# Tuning a minibinder against a DUF5615 protein

The surface this binder covers combines an exposed strand, a loop that leads into a helix, and part of another helix. Hydrophobic side chains sit among polar and charged ones, and the strand offers backbone groups for hydrogen bonding. The target is a DUF5615 domain-containing protein from Balneolaceae.

Target sequence: MRILLDECLPKKLKHRIEELDPDFIVSTVPEMDWAGAKDGTLLSKAQKDFDVFITSDRNLSFQQSIEDVGIHVLLLVASTNIYEDLLPLVAKLEPVIKNCEKGQFSRIK

Starting minibinder, 87 residues: GKKKMLKEFSKEFIKLINEFEEKADDYDNYYINYSLKKGVINLEVVTDDEDDEELYKEFQELVKKAKKLAKKYGLKFKSKYVDADNR

Co-folded model of the target and the binder:
Amino acid sequence: MRILLDECLPKKLKHRIEELDPDFIVSTVPEMDWAGAKDGTLLSKAQKDFDVFITSDRNLSFQQSIEDVGIHVLLLVASTNIYEDLLPLVAKLEPVIKNCEKGQFSRIK
Amino acid sequence: GKKKMLKEFSKEFIKLINEFEEKADDYDNYYINYSLKKGVINLEVVTDDEDDEELYKEFQELVKKAKKLAKKYGLKFKSKYVDADNR
């Protein structure tokens, strides 16, 4: 499972997600040299090389149509983007990632 | 055009989901899946406590609003309320 983390997420989250399953291969947007890409361009790039895109940016769906998305998009719904607020959500990720369907959006609170 | 219409639908649809999440703010035992494929909106709420009548009532209100919205935009609508143990 190839997983891409949006740049808004704390770097520590990568290792926590990798620990969920040895088959999870996690990269970040900055590691791909895609930092600053517009959301629609980012998803078009990501769907070529990744199965899942994880973000905390709730405005993603408002910026584009939900049709024609070629990747599973997971939105982490937390009060802030700090590590301590996102960490409890990581415990919920494994089954959501494993039940991944291209073009599906998941919201985890 | 169709792209503009689907973008407008998407904005309104996400607003309905946000309203549901605000009303269900006391619950941390569910997650939401959705997609739009081939003119069909799919909405699913997965919970580990399917017997909770209050969360289910909020889901029914979301479904009612989302079905009406989908019809306005000429889209078909499907929904599921699923126990996490049945995955």

Every structure and outcome here is a computed prediction, with no laboratory measurement behind it. Each candidate mutates the baseline, the best design so far, and replaces it only if predicted binding improves. Mutated positions always belong to the binder.

## Along the target's strand

Candidate 1 combines A to Y at position 24 with I to Y at position 32, and predicted binding is weaker. Position 24, in the binder's first helix, only grazes target K109 either way. Position 32, in its first strand, keeps its backbone hydrogen bond with target R107 and now also rests against that residue, while binder I14 loses target S61. The added bulk may disturb the fit, though neither mutation is tested alone.

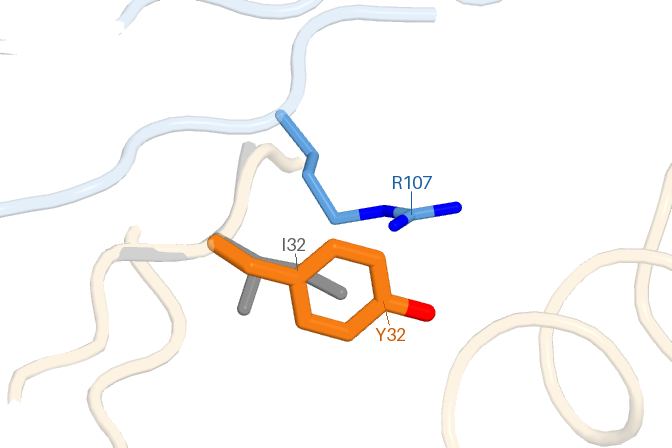
I to Y at position 32 beside target R107, with the old side chain gray, the new one orange and the target blue. Here and below, any dashes link polar atoms that lie close in one sampled model; the discussion ignores those that don't recur across predictions.

## The binder's first helix and nearby loop

Candidate 2, K to L at position 15, leaves predicted binding about the same. Both side chains lie against target F62, so lysine's hydrocarbon stem may already supply what leucine offers.

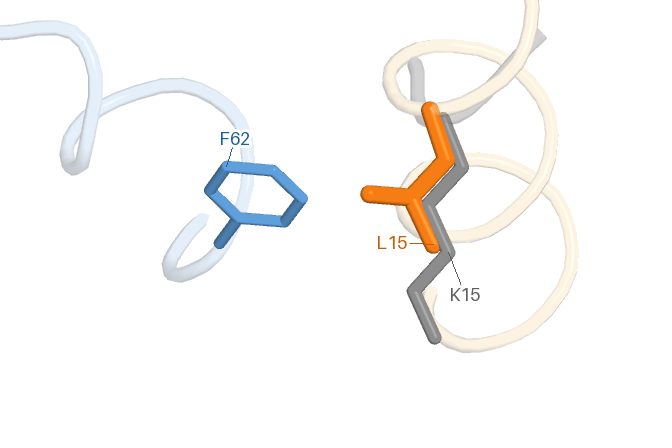
K to L at position 15, with target F62.

Candidate 3 changes D to L at position 28, with no expected effect on affinity. This loop residue gives up a backbone hydrogen bond to target K92 and finds no lasting replacement, suggesting that the bond is dispensable.

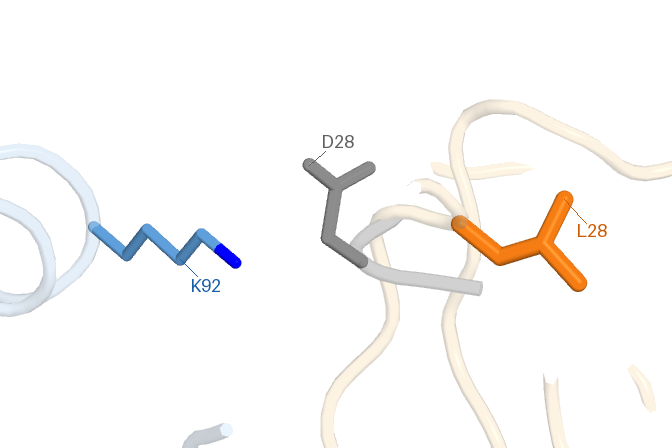
D to L at position 28, with target K92.

In candidate 4, I to E at position 14, predicted stability holds steady. Isoleucine touches target S61 and F62, whereas glutamate leaves F62 and adds a hydrogen bond to S61. The polar gain may offset the hydrophobic loss.

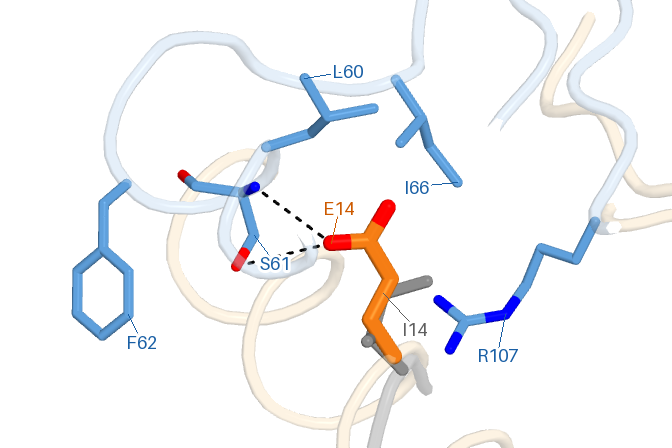
I to E at position 14, among target L60, S61, F62, I66 and R107.

Candidate 5 pairs L to D at position 6 with I to V at position 14, and predicted binding is similar. Valine preserves the contacts with target S61 and F62. Aspartate replaces leucine's contact with target E67 with a nearby like charge, an unfavorable arrangement that carries no evident cost in this pair.

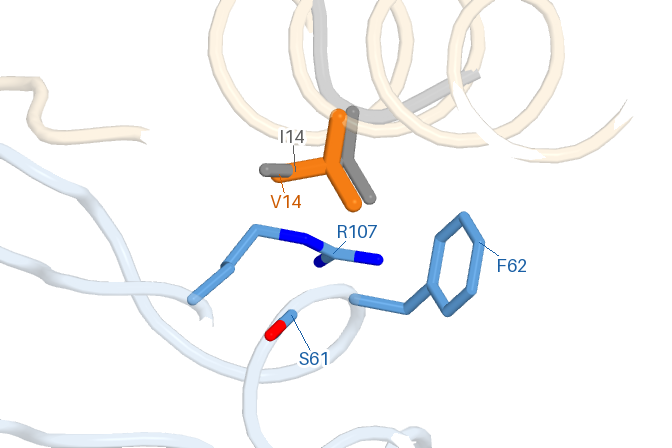
I to V at position 14, with target S61, F62 and R107.

Candidate 6, K to S at position 7, is expected to leave affinity unchanged. Lysine leans on target Q63, while the shorter serine has no consistent partner, so that contact probably contributes little.

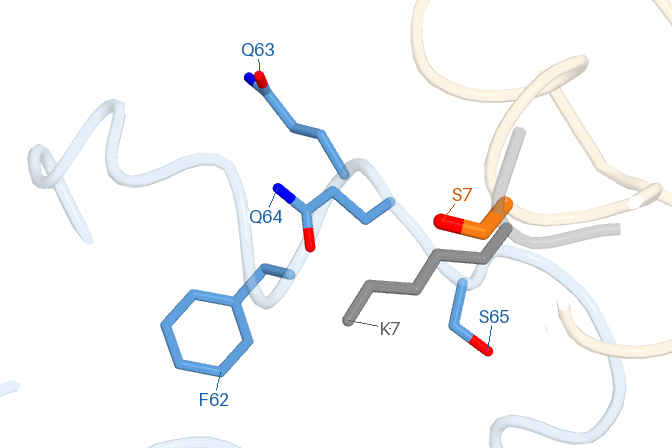
K to S at position 7, near target F62, Q63, Q64 and S65.

Candidate 7 makes S to N at position 10, and predicted binding stays level. Serine's hydrogen bond to the target backbone at I66 gives way to asparagine's bonds to the backbone at S61 and Q64, plus contact with I66. Binder K37 also trades target K102 and G103 for a salt bridge with E101. The two polar arrangements appear comparable.

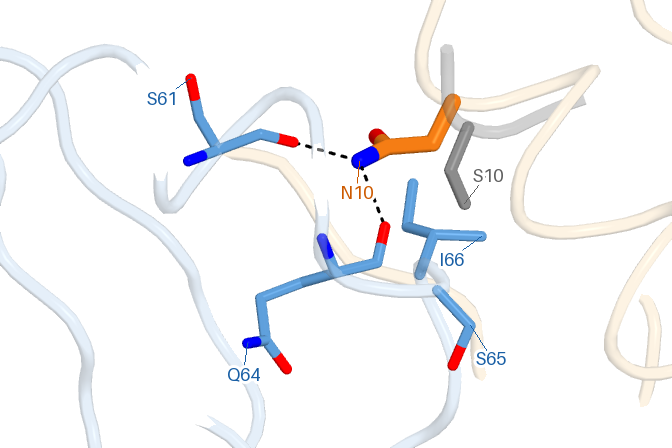
S to N at position 10, with target S61, Q64, S65 and I66.

With candidate 8, K to I at position 15, expected affinity is again unchanged. Isoleucine meets target F62 as lysine and leucine do, suggesting little preference among them.

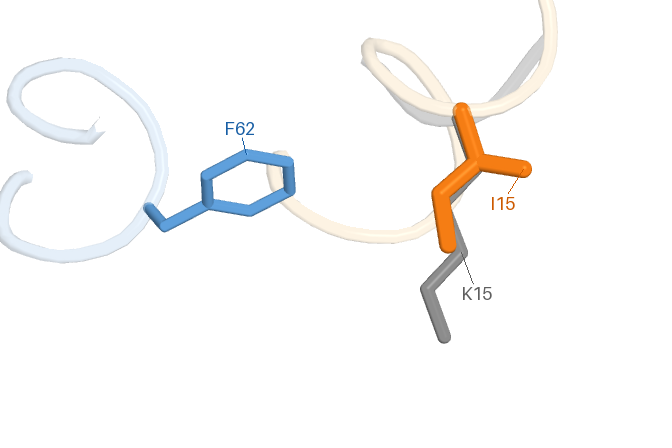
K to I at position 15, beside target F62.

## The paired strands

Candidate 9, Y to F at position 34, is predicted neither to stabilize nor to destabilize the complex. Removing the hydroxyl removes a hydrogen bond to target S61, and binder F13 loses target I66. Position 34 still nestles against target I66, F105 and R107 and pairs with the F105 backbone, which may matter more than the hydroxyl.

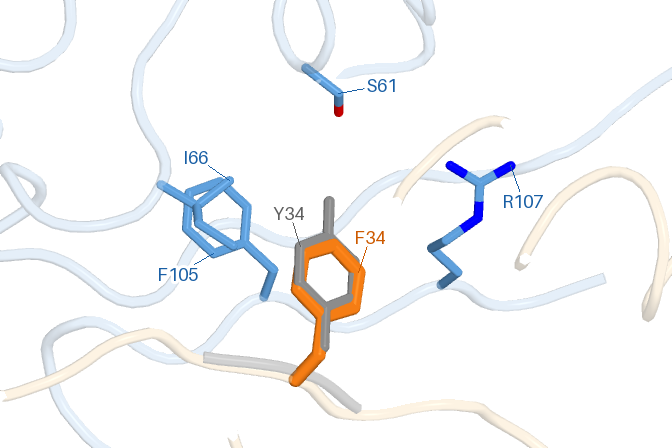
Y to F at position 34, among target S61, I66, F105 and R107.

## The helix face and the binder's tail

Candidate 10 carries K to T at position 2 and K to R at position 11, with no appreciable shift in predicted binding. Position 2 has no regular target partner in either form, and arginine keeps both lysine's charge and its contact with target F62.

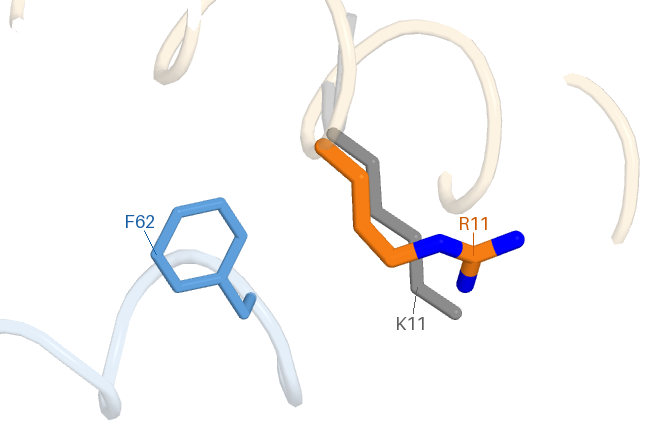
K to R at position 11, with target F62.

Candidate 11 joins A to Y at position 24 with R to K at position 87, and expected affinity is comparable. These positions still only brush target K109 and N99, respectively, while binder D25 loses its salt bridge with K109. Tolerance of binder Y24 here hints that Y32 is the liability in candidate 1, without proving it.

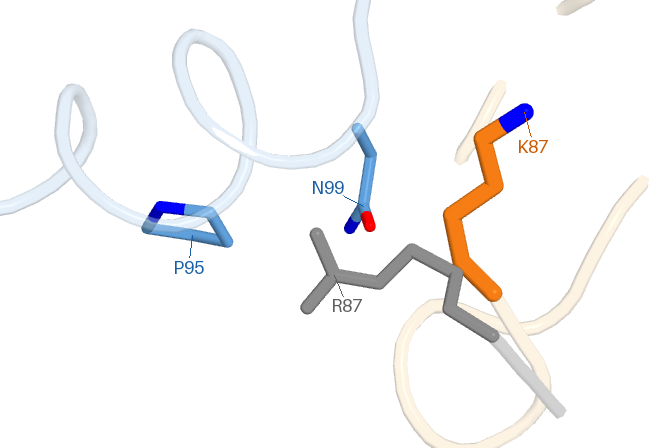
R to K at position 87, near target P95 and N99.

Candidate 12 combines S to M at position 10 with N to E at position 18, and predicted binding is stronger. Methionine exchanges serine's hydrogen bond for packing across target S61, F62 and I66. Glutamate only skims target R107, to which asparagine had a hydrogen bond.

Elsewhere, binder E21 and Y34 settle against target K109 and S61, while binder L6, F13 and I14 lose target E67, I66 and F62, respectively. A flexible, nonpolar methionine plausibly suits this hydrophobic patch, but the credit belongs to the pair. Both mutations enter the baseline.

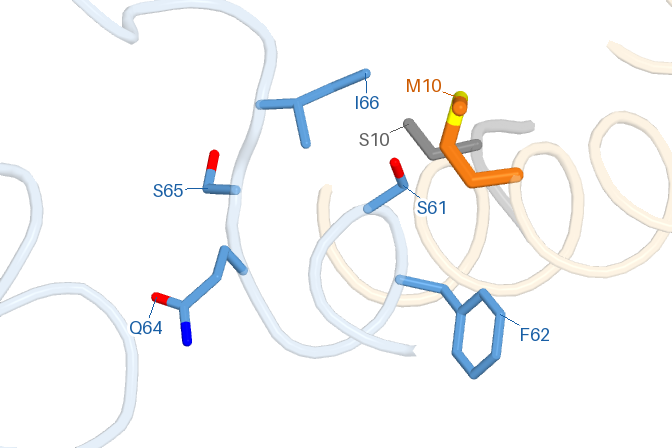
S to M at position 10, with target S61, F62, Q64, S65 and I66.

Candidate 13 makes E to R at position 18 and R to L at position 87, and predicted stability roughly matches the new baseline. Binder R18 touches target R58 and hydrogen bonds to its backbone, but approaches the like-charged R107. Position 87, which in this baseline has a salt bridge with target E101 and a hydrogen bond to Q104, instead rests on N99.

Binder I14 gains target Q63, while binder M10 and K11 lose target F62 and binder Y34 loses its bond to target S61. Gains and losses may cancel.

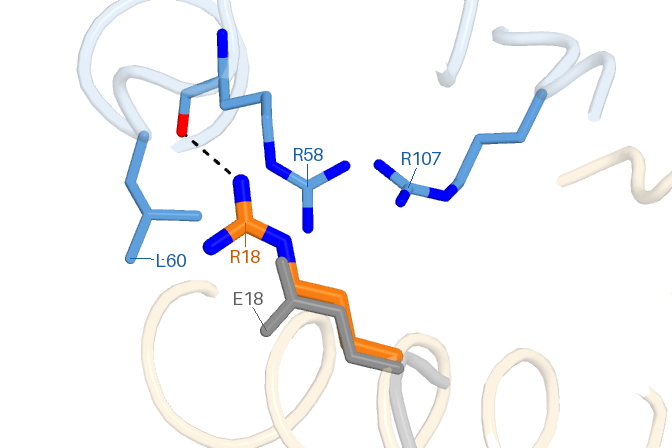
E to R at position 18, with target R58, L60 and R107.

## The binder's strand beside target I66

Candidate 14, L to A at position 36, is expected to enhance affinity. Alanine retains leucine's contact with target I66. In the helix, binder K3 gains a salt bridge with target D68, and binder L6 now meets target I66 and E67. The smaller side chain may give the helix room to settle in this sequence context. Alanine joins the baseline.

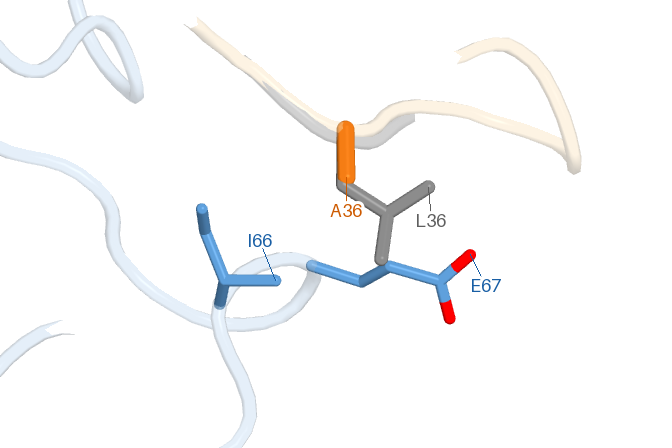
L to A at position 36, beside target I66 and E67.

## Around the ends of the first helix

Candidate 15 changes D to S at position 25, leaving predicted binding much as it is. This loop aspartate has already lost its original salt bridge with target K109, and serine makes no lasting contact either.

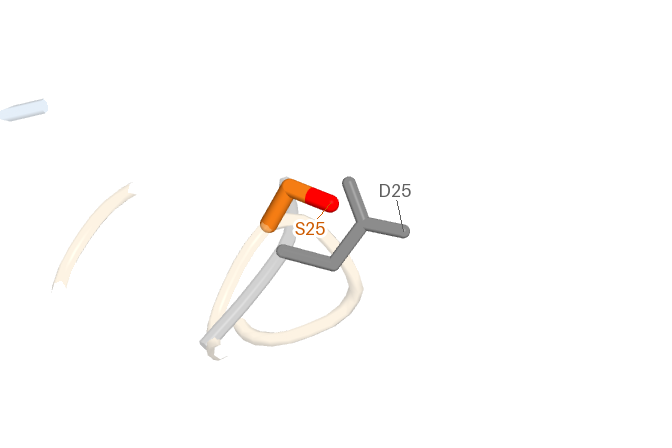
D to S at position 25, with no target residue close enough to draw.

Candidate 16, G to S at position 1 plus K to A at position 23, has no evident effect on expected affinity. Neither position consistently engages the target, before or after.

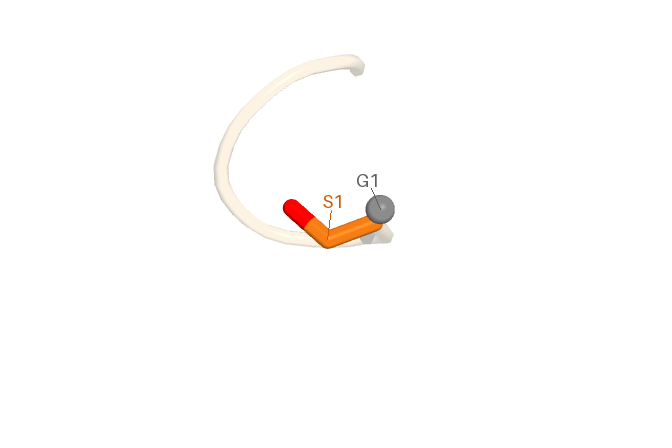
G to S at position 1, with no target residue within drawing range.

## Across the strand and helix

Candidate 17 pairs N to I at position 33 with A to L at position 36, and predicted binding is about equal. Isoleucine loses asparagine's hydrogen bond to target S106, keeps Q104 and adds C100. Leucine touches target E67 as well as I66. Binder S35 gains target Q104, and binder R87 bonds to the backbone of target N99.

Meanwhile, binder K3, L6 and K7 lose target D68, I66 and Q64, respectively. Gains along the strand may offset a cost of restoring leucine, although the pair cannot establish that. The baseline keeps A36.

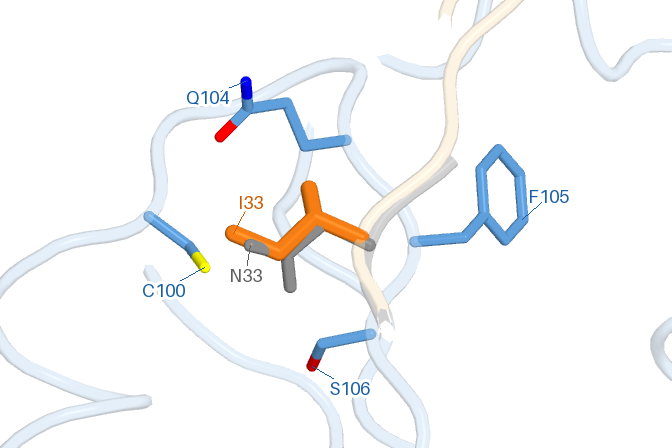
N to I at position 33, with target C100, Q104, F105 and S106.

For candidate 18, K to A at position 11, predicted stability is essentially unchanged. Alanine gives up target F62 and only grazes Q64, while binder E21 no longer rests against target K109. Neither lost contact appears essential.

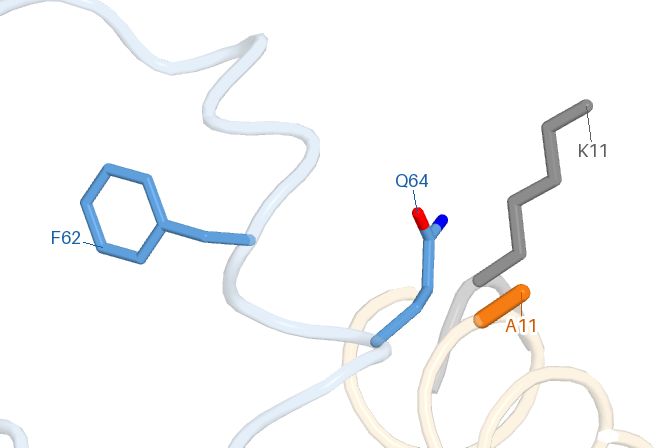
K to A at position 11, near target F62 and Q64.

## What this surface asks of a binder

The best design is candidate 14, carrying S to M at position 10, N to E at position 18 and L to A at position 36. Its predicted binding is far stronger than the starting design's, and its interface is modelled with confidence.

Final sequence: GKKKMLKEFMKEFIKLIEEFEEKADDYDNYYINYSAKKGVINLEVVTDDEDDEELYKEFQELVKKAKKLAKKYGLKFKSKYVDADNR

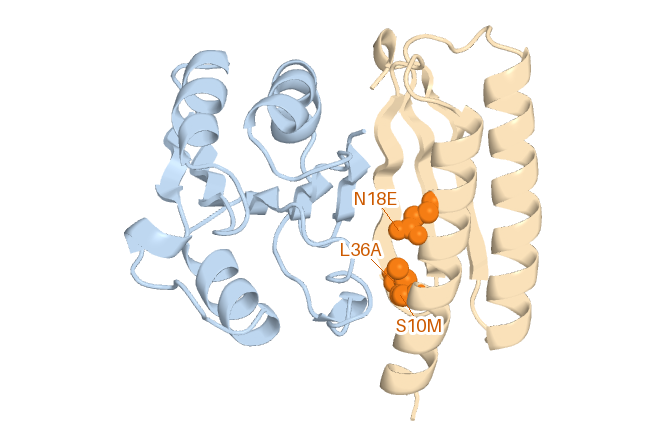
The whole final complex, with the target pale blue, the binder pale orange and side chains that differ from the start as orange spheres.

The predictions favor a binder that pairs with the target's strand and surrounds target I66. Binder I32 and Y34 supply backbone hydrogen bonds to target R107 and F105, and either tyrosine or phenylalanine serves at position 34. Binder I17 and E21 meet target R107 with a nonpolar surface and an opposite charge, though neither is varied here.

The favored combination places methionine at position 10, against target S61, F62 and I66, together with glutamate at 18 and a small alanine at 36. Positions 7, 11, 14 and 15 tolerate the alternatives tried, and extra hydrophobicity at 15 brings no predicted benefit. The predictions argue against placing tyrosines at both 24 and 32, and against restoring the bulkier leucine at 36 on its own.